A helical surface that mixes leucines with charged and amide side chains sets a binder two chemical tasks at once: it must shield hydrocarbon from water, yet leave no polar group buried without a partner. The site here belongs to a LysR family transcriptional regulator from Pseudomonadota, possibly just one domain of it, and the binder is a nanobody.

Target sequence: MATDLDDLNDFVAVARARGFREAARTAGTSASRLSDTVRRLEAQLGVRLFNRTTRSVALTQAGQELLARLAP

Starting nanobody: EVQLAESGGGLVEPGGSLRLSCAASGRTSSIVLMGWGRQAPGKQRELVATIGRGGSTKYVDSVKGRFTISRDNAKNTVYLQMNSLKPEDTAVYYCNALWFPSSSRLGESWGQGTQVTVSS

The predicted pose of the binder on its target:
């Protein structure tokens, strides 16, 4: 449907915190809500931004490129 | 694969207004963000306003309250309403889009630019 700037800010927050729980603490929301937001963003864009099969949250190549453009 | 065409630039007196338009074509469904940048002579290009597909906006401080970015999703067109223009707003204004050409690459498109000159 549509990509919101708030969804992109949530993506940046998770990427910089390297975790959904840490980003959720800063944003005053739950880790599951942030995870749902990122999943929705990924579906809307047709790409995966994070790998979530490890003990930590790691960016994909697409995720790294997007972060580099949004972070400034 | 995403092409941007700007229009609406011109010469205007201080305090005046202009409305820029940017029509996007090509693979517009893959666009993450659209926005406007500007480059004054001898300066680096800076983004001044961005808009998401859902309509959320962000502005740099120097244009807040004077510039409004908006979009028409049906026409794949983004607008920049520039009010209370100042001589320091003089620049070539470029439309910008961030988009994914593939699942692993991020692309960026810029238009050809439209000149805005604010002078008495």
């Amino acid at each position: 449907m549509a990509t919101d700037l708030d969804d992109l800010n949530d993506f940046v927050a998770v990427a910089r915190a390297r975790g959904f729980r840490e980003a959720a603490r800063t944003a005053g929301t739950s880790a599951s809500r942030l995870s749902d937001t990122v999943r929705r963003l990924e579906a809307q864009l047709g790409v995966r931004l994070f790998n979530r099969t490890t003990r930590s949250v790691a960016l994909t190549q697409a995720g790294q490129e997007l972060l580099a453009r949004l972070a400034p | 694969e995403v092409q941007l065409a700007e229009s609406g630039g011109g010469l205007v007196e201080p305090g005046g207004s202009l409305r820029l338009s940017c029509a996007a074509s090509g693979r517009t469904s893959s666009i993450v963000l659209m926005g406007w940048g500007r480059q004054a002579p001898g300066k680096q290009r800076e983004l001044v306003a961005t808009i998401g597909r859902g309509g959320s906006t962000k502005y740099v401080d120097s244009v807040k309250g004077r510039f409004t970015i908006s979009r028409d999703n049906a026409k794949n067109t983004v607008y920049l309403q520039m009010n209370s223009l100042k001589p320091e707003d003089t620049a070539v204004y470029y439309c910008n889009a961030l988009w994914f050409p593939s699942s692993s690459r991020l692309g960026e498109s810029w238009g050809q630019g439209t000149q805005v000159t604010v002078s008495s």

All structures and binding verdicts are computed, and none has been checked by experiment. Numbering runs sequentially along each chain, not by an antibody scheme. Every mutation is made in the nanobody, and each variant is compared with the parent sequence, the best design up to that point.

Would you estimate that changing phenylalanine 100 to histidine, in the CDR3 loop, strengthens, weakens or preserves binding?

Prediction: Weakens, by this estimate. Histidine offers a smaller, more polar ring. Neither the starting nanobody nor this variant can be placed reliably on the target, so no particular contact explains the loss.

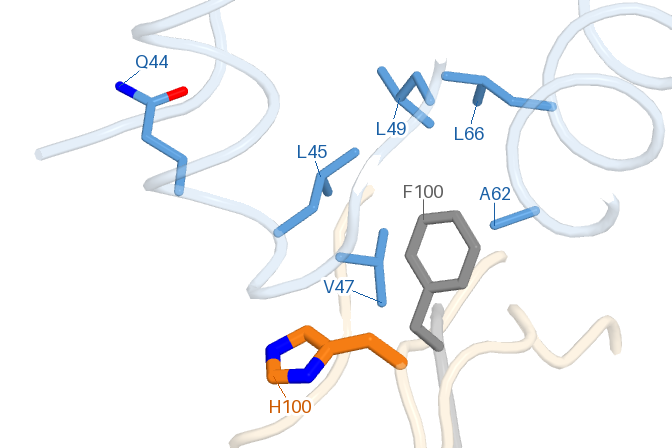
Phenylalanine 100 to histidine near target Leu45, Val47 and Leu66, with the old side chain gray, the new one orange and target residues blue. Only one of the repeated predictions is pictured each time, with dashes for its possible hydrogen bonds; the text counts only contacts that most of the models share.

Should serine 56 to arginine in CDR2, with glutamate 108 to glutamine in CDR3, go into affinity maturation?

Prediction: No; the pair is expected to undermine binding. Both mutations make the net charge more positive, but without a dependable pose before or after, the cause remains unclear.

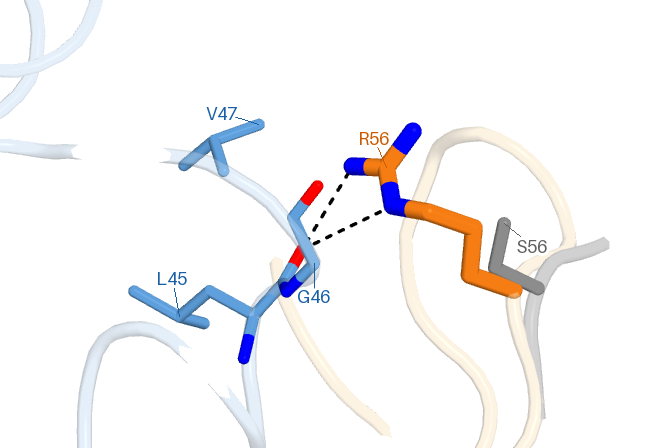
Serine 56 to arginine near target Leu45, Gly46 and Val47, with the parent overlaid on the variant's pose.

Claim: changing lysine 58 to leucine, in CDR2, leaves predicted binding about equal. True or false?

Prediction: False; the variant is predicted to bind worse. Leucine removes a charged hydrogen-bond donor, though the docking is too uncertain to reveal any partner it might have had.

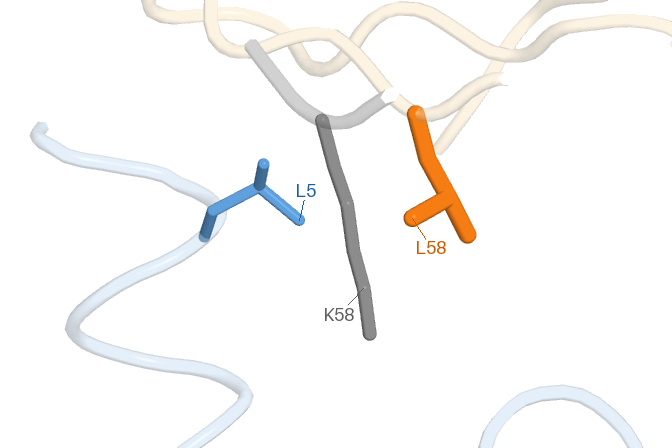
Lysine 58 to leucine, shown with target Leu5.

Do phenylalanine 100 to methionine and leucine 106 to glutamate, both in CDR3, strengthen, weaken or preserve modelled binding?

Prediction: They weaken it, by this estimate. A rigid ring becomes a flexible chain, and a hydrocarbon becomes an acid. No reliable pose emerges, and either mutation could be responsible.

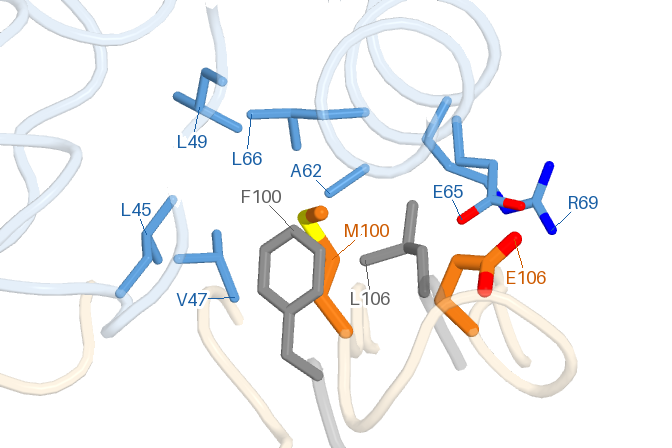
Phenylalanine 100 to methionine and leucine 106 to glutamate, with target Val47, Glu65, Leu66 and Arg69.

Does phenylalanine 100 to tryptophan belong in affinity maturation?

Prediction: No; computed binding falls. The side chain stays aromatic and gains surface, but the nanobody still has no settled position from which to read a reason.

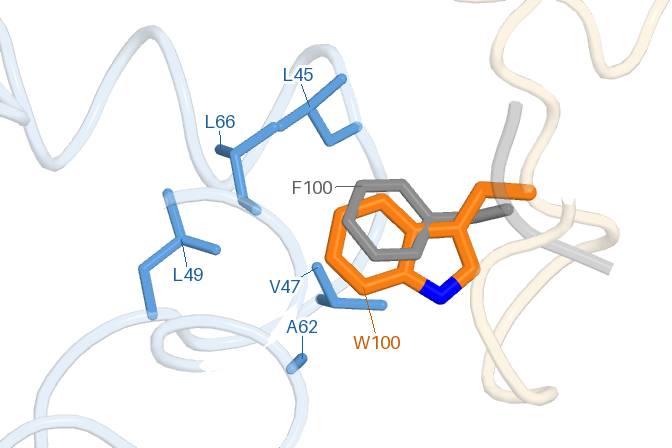
Phenylalanine 100 to tryptophan among target Leu45, Val47, Leu49, Ala62 and Leu66.

Claim: the leucine 106 to arginine variant and the parent sequence are expected to bind about equally. True or false?

Prediction: False; the variant binds worse in the model. A long cation replaces a compact nonpolar group, and the contacts remain unresolved. The starting nanobody is still the parent sequence.

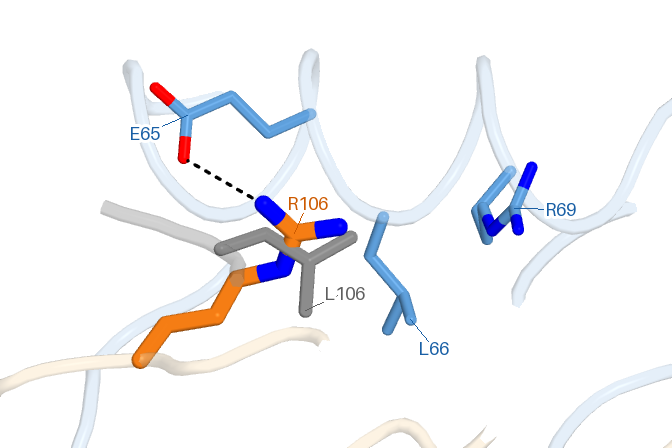
Leucine 106 to arginine beside target Glu65, Leu66 and Arg69.

What is your best estimate for leucine 33 to methionine in CDR1, with serine 56 to methionine in CDR2: stronger, weaker or unchanged binding?

Prediction: Much stronger, by this estimate. The nanobody now adopts a credible pose, with Met33 against target Leu70 and Met56 against target Asn9. Methionine's flexible, unbranched chain may adapt well to these surfaces, although the two contributions cannot be separated. Both mutations enter the parent sequence.

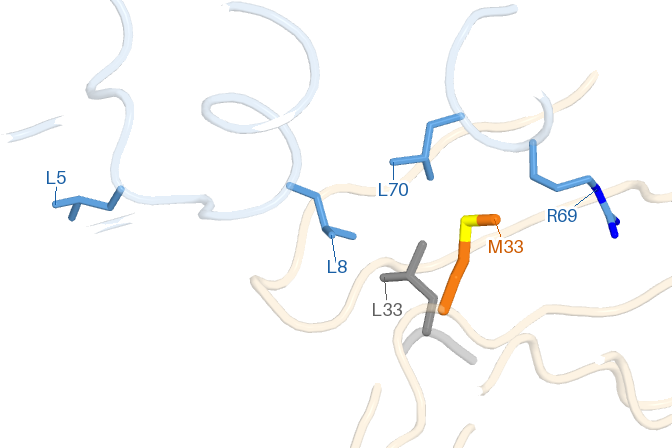
Leucine 33 to methionine, with target Leu5, Leu8, Arg69 and Leu70.

Should phenylalanine 100 to tyrosine be taken into affinity maturation?

Prediction: No; it is predicted to undermine binding severely. In the parent sequence, Phe100 nestles against target Leu45, Val47, Ala62 and Leu66. With tyrosine, the pose is no longer dependable. The only addition is a hydroxyl, which suggests that this nonpolar patch lacks either room for it or a hydrogen-bond partner to replace the water it would shed.

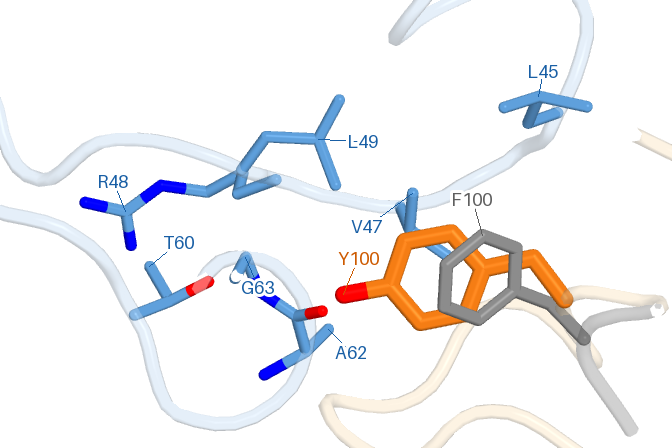
Phenylalanine 100 to tyrosine, overlaid on the parent's pose near target Leu45, Val47, Leu49 and Ala62.

Claim: leucine 98 to asparagine in CDR3, combined with phenylalanine 100 to tyrosine, preserves predicted binding. True or false?

Prediction: False; modelled binding is far worse. The parent's Leu98 rests on target Arg69 and its Phe100 on the nonpolar patch, whereas the variant cannot be placed with confidence. Tyrosine alone causes a large loss, so this says little about asparagine.

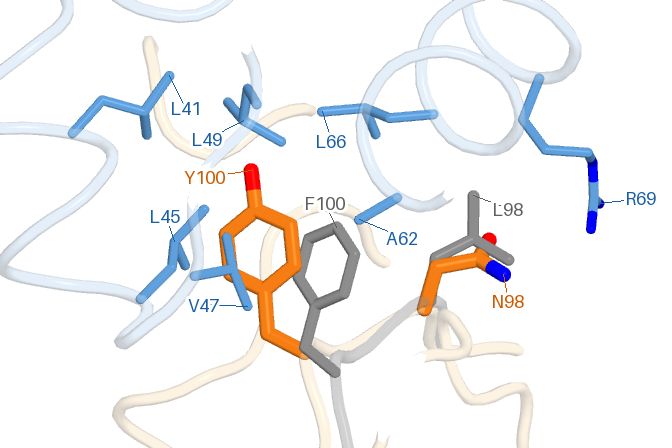
Leucine 98 to asparagine and phenylalanine 100 to tyrosine, overlaid on the parent's pose near target Leu45, Leu66 and Arg69.

Would you expect leucine 106 to alanine to strengthen, weaken or preserve binding?

Prediction: Weaken it greatly, by this estimate. The nanobody's Leu106 lies across target Glu65, Leu66 and Arg69, and its backbone hydrogen-bonds to Glu65. Alanine retains that backbone, yet the pose becomes uncertain. The leucine side chain probably helps seat CDR3 on the helix, partly by covering the hydrocarbon stems of the charged residues.

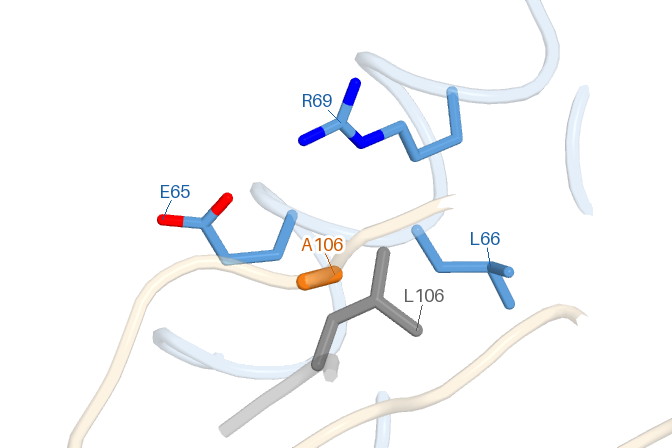
Leucine 106 to alanine beside target Glu65, Leu66 and Arg69.

Should phenylalanine 100 to tyrosine, paired with proline 101 to serine, go into affinity maturation?

Prediction: No; the pair lowers computed binding. The nanobody shifts, and Tyr100 only grazes target Leu66 where phenylalanine covers the patch. In CDR2, Arg53 loses its salt bridge to target Asp7 and its packing against Asp7 and Leu8. Position 101 makes no lasting contact in either form, so any influence it has probably comes through loop shape.

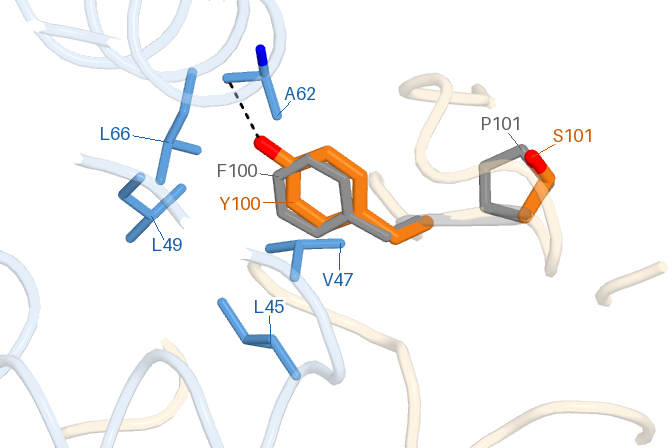
Phenylalanine 100 to tyrosine and proline 101 to serine, with target Leu45, Val47 and Leu66.

Claim: glycine 54 to alanine plus lysine 58 to serine, both in CDR2, makes little difference to modelled binding. True or false?

Prediction: False; the variant is expected to bind far worse. The parent's Gly54 brushes target Asp6 and Asp7, while Lys58 hydrogen-bonds to the backbone of target Leu70. The variant has no reliable pose. Serine may be too short to make that bond, or alanine may strain the loop.

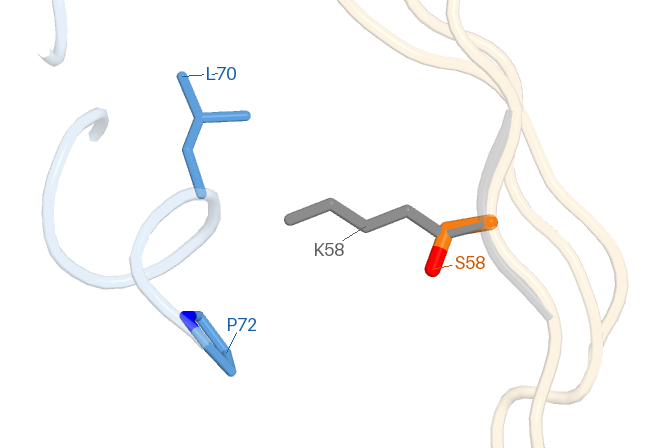
Lysine 58 to serine, overlaid on the parent's pose near target Leu70 and Pro72.

By your estimate, does leucine 98 to asparagine with glycine 107 to leucine, both in CDR3, strengthen, weaken or preserve binding?

Prediction: Weakens, by this estimate. The new Asn98 stays against target Arg69 and adds a hydrogen bond to it, but Phe100 loses contact with target Leu66. Neither residue at 107 steadily touches the target. Replacing the flexible glycine may distort the loop, though this pair cannot establish that.

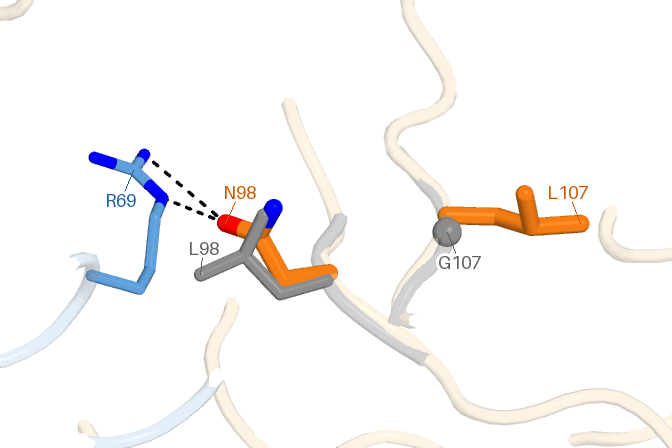
Leucine 98 to asparagine and glycine 107 to leucine, with target Arg69.

Is phenylalanine 100 to tyrosine, together with glycine 107 to leucine, a candidate for affinity maturation?

Prediction: No; predicted binding drops sharply. The parent's ring packing against target Leu45, Val47, Ala62 and Leu66 gives way to an unresolved pose. This resembles tyrosine alone, with no sign that leucine compensates.

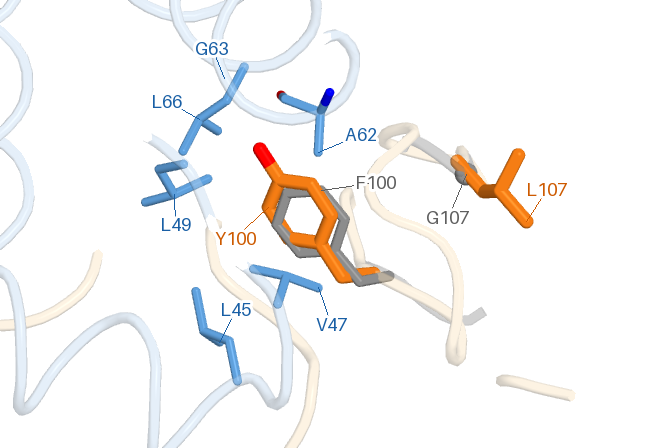
Phenylalanine 100 to tyrosine and glycine 107 to leucine, overlaid on the parent's pose near target Val47, Ala62 and Leu66.

Claim: serine 104 to tyrosine with leucine 106 to lysine, both in CDR3, matches the parent sequence in predicted binding. True or false?

Prediction: False; the variant binds far worse in the model. The parent's Ser104 skims target Gln61, Ala62 and Glu65, and Leu106 lies along the same helix; the variant's placement is uncertain. Lysine might be repelled by target Arg69, or tyrosine might crowd the interface.

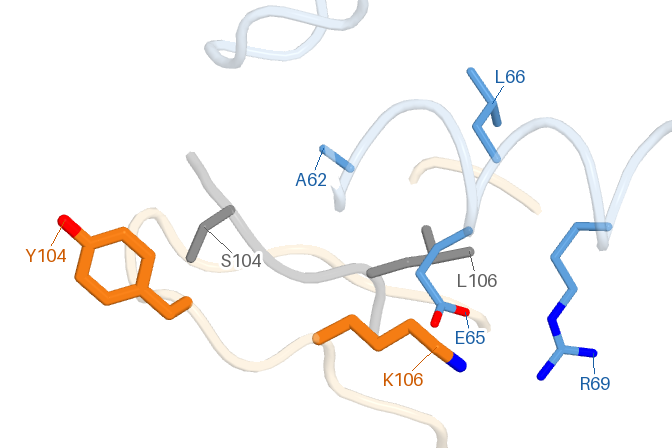
Serine 104 to tyrosine and leucine 106 to lysine, with target Ala62, Glu65, Leu66 and Arg69.

Would you estimate that serine 30 to lysine in CDR1, with proline 101 to serine in CDR3, strengthens, weakens or preserves binding?

Prediction: Strengthens, by this estimate. Where Ser30 hardly reaches target Leu45, the longer Lys30 lies against it. Ser101, like proline, makes no steady contact, but Phe100 now also reaches target Leu49, and Ser104 meets target Val47, perhaps because the loop is freer. In exchange, Lys58 loses its bond to target Leu70, and Leu106 leaves target Leu66. Neither mutation can take sole credit, and both join the parent sequence.

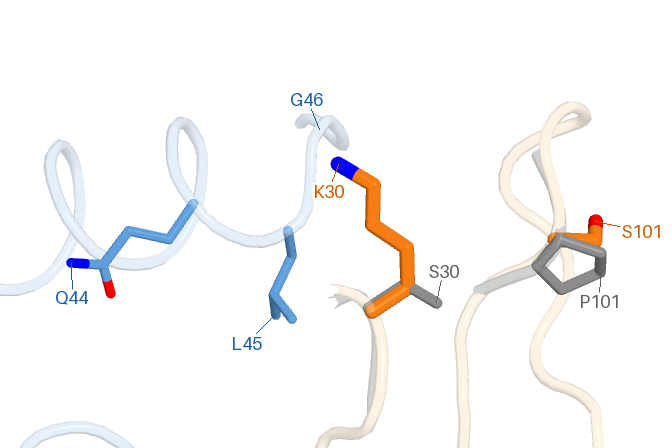
Serine 30 to lysine and proline 101 to serine, with target Gln44, Leu45 and Gly46.

Should leucine 98 to asparagine, on its own, go into affinity maturation?

Prediction: Yes; it is expected to boost binding. Asn98 keeps leucine's packing against target Arg69 and adds a hydrogen bond, plausibly because an amide oxygen suits arginine's donor groups. Elsewhere, Met33 gains contact with target Arg69, Arg105 meets target Gln61, and Lys58 recovers its bond to the target's Leu70 backbone, although Glu108 loses a salt bridge to Arg69. The earlier losses with asparagine may therefore reflect its companion mutations or the different background. Asn98 joins the parent sequence.

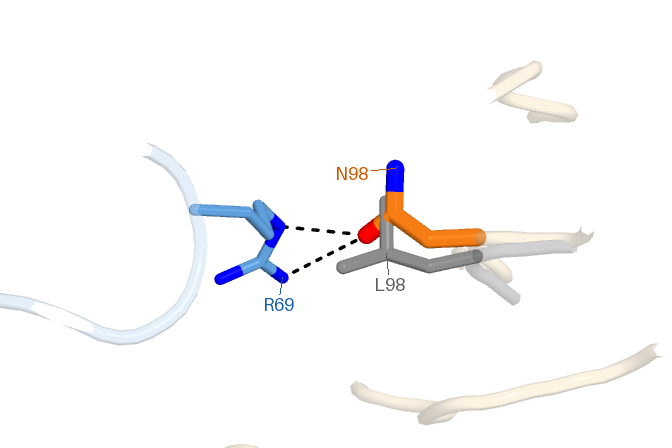
Leucine 98 to asparagine beside target Arg69.

Claim: methionine 33 to glutamine plus phenylalanine 100 to leucine leaves computed binding about equal. True or false?

Prediction: False; predicted binding is far worse. The parent's Met33 covers target Arg69 and Leu70, and Phe100 spans the nonpolar patch, but the variant finds no convincing pose. Glutamine's polarity, leucine's smaller surface or both could be responsible.

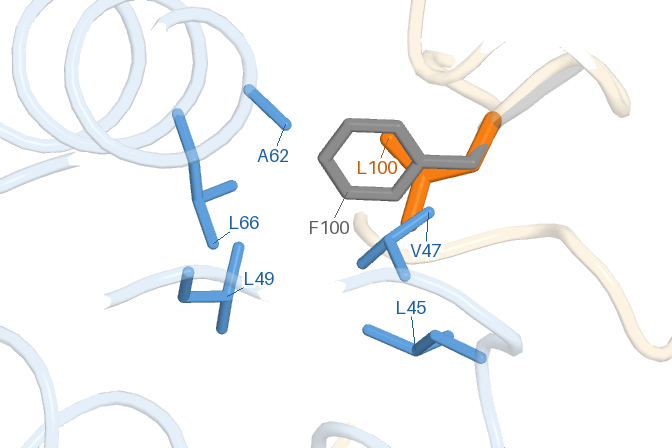
Phenylalanine 100 to leucine, overlaid on the parent's pose among target Leu45, Val47, Leu49, Ala62 and Leu66.

What is your best estimate for lysine 30 to histidine with leucine 106 to phenylalanine: stronger, weaker or unchanged binding?

Prediction: Much weaker, by this estimate. Like lysine, His30 touches target Leu45 and hydrogen-bonds to the Gln44 backbone. Phe106 stays against target Glu65 and Arg69 and adds Leu66, but loses the backbone hydrogen bond to Glu65. Ser104 gains a bond to the target's Gly46 backbone, while Arg53, Phe100 and Arg105 lose packing against target Asp7, Leu49 and Gln61, respectively. The bulkier ring may displace CDR3, though these contacts do not fully explain so large a loss.

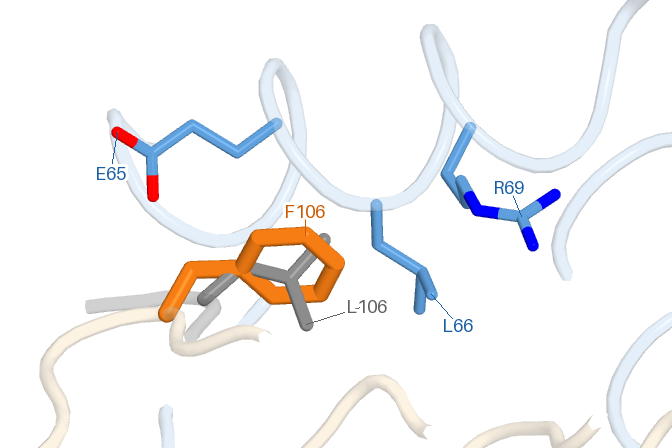
Leucine 106 to phenylalanine beside target Glu65, Leu66 and Arg69.

The best design overall carries serine 30 to lysine, leucine 33 to methionine, serine 56 to methionine, leucine 98 to asparagine and proline 101 to serine. It is predicted to bind far better than the starting nanobody, with moderate confidence in the modelled interface.

Final sequence: EVQLAESGGGLVEPGGSLRLSCAASGRTSKIVMMGWGRQAPGKQRELVATIGRGGMTKYVDSVKGRFTISRDNAKNTVYLQMNSLKPEDTAVYYCNANWFSSSSRLGESWGQGTQVTVSS

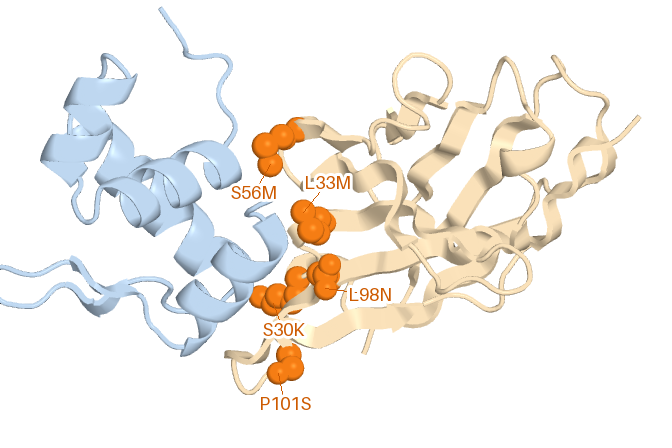
The final complex, with the target pale blue, the nanobody pale orange and side chains that differ from the start as orange spheres.

The predictions favor a binder with a nonpolar core and polar partners around it. At the core, Phe100 covers target Leu45, Val47, Leu49, Ala62 and Leu66, with Val32 also against Leu45 and Leu66. Leu106 lies on target Glu65 and Arg69 and bonds to Glu65 through its backbone. Flexible methionines at 33 and 56, favored as a pair, extend the packing to target Leu70 and Asn9. A long lysine at 30, favored together with serine at 101, reaches target Leu45 and the Gln44 backbone.

Around that core, the model favors amides at 96 and 98 to hydrogen-bond with target Arg69, arginines at 53 and 105 to form salt bridges with target Asp7 and Glu65, and lysine at 58 to bond with the target's Leu70 backbone. The roles of Val32, Arg53, Asn96 and Arg105 rest on contacts alone, since none is mutated.

The predictions argue against tyrosine at 100 and alanine at 106 and, in the starting nanobody, against histidine or tryptophan at 100, arginine at 106 and leucine at 58. Replacing Gly54 or Gly107, putting glutamine at 33, or adding a ring at 104 or 106 also warrants caution, although each is tested only alongside another mutation.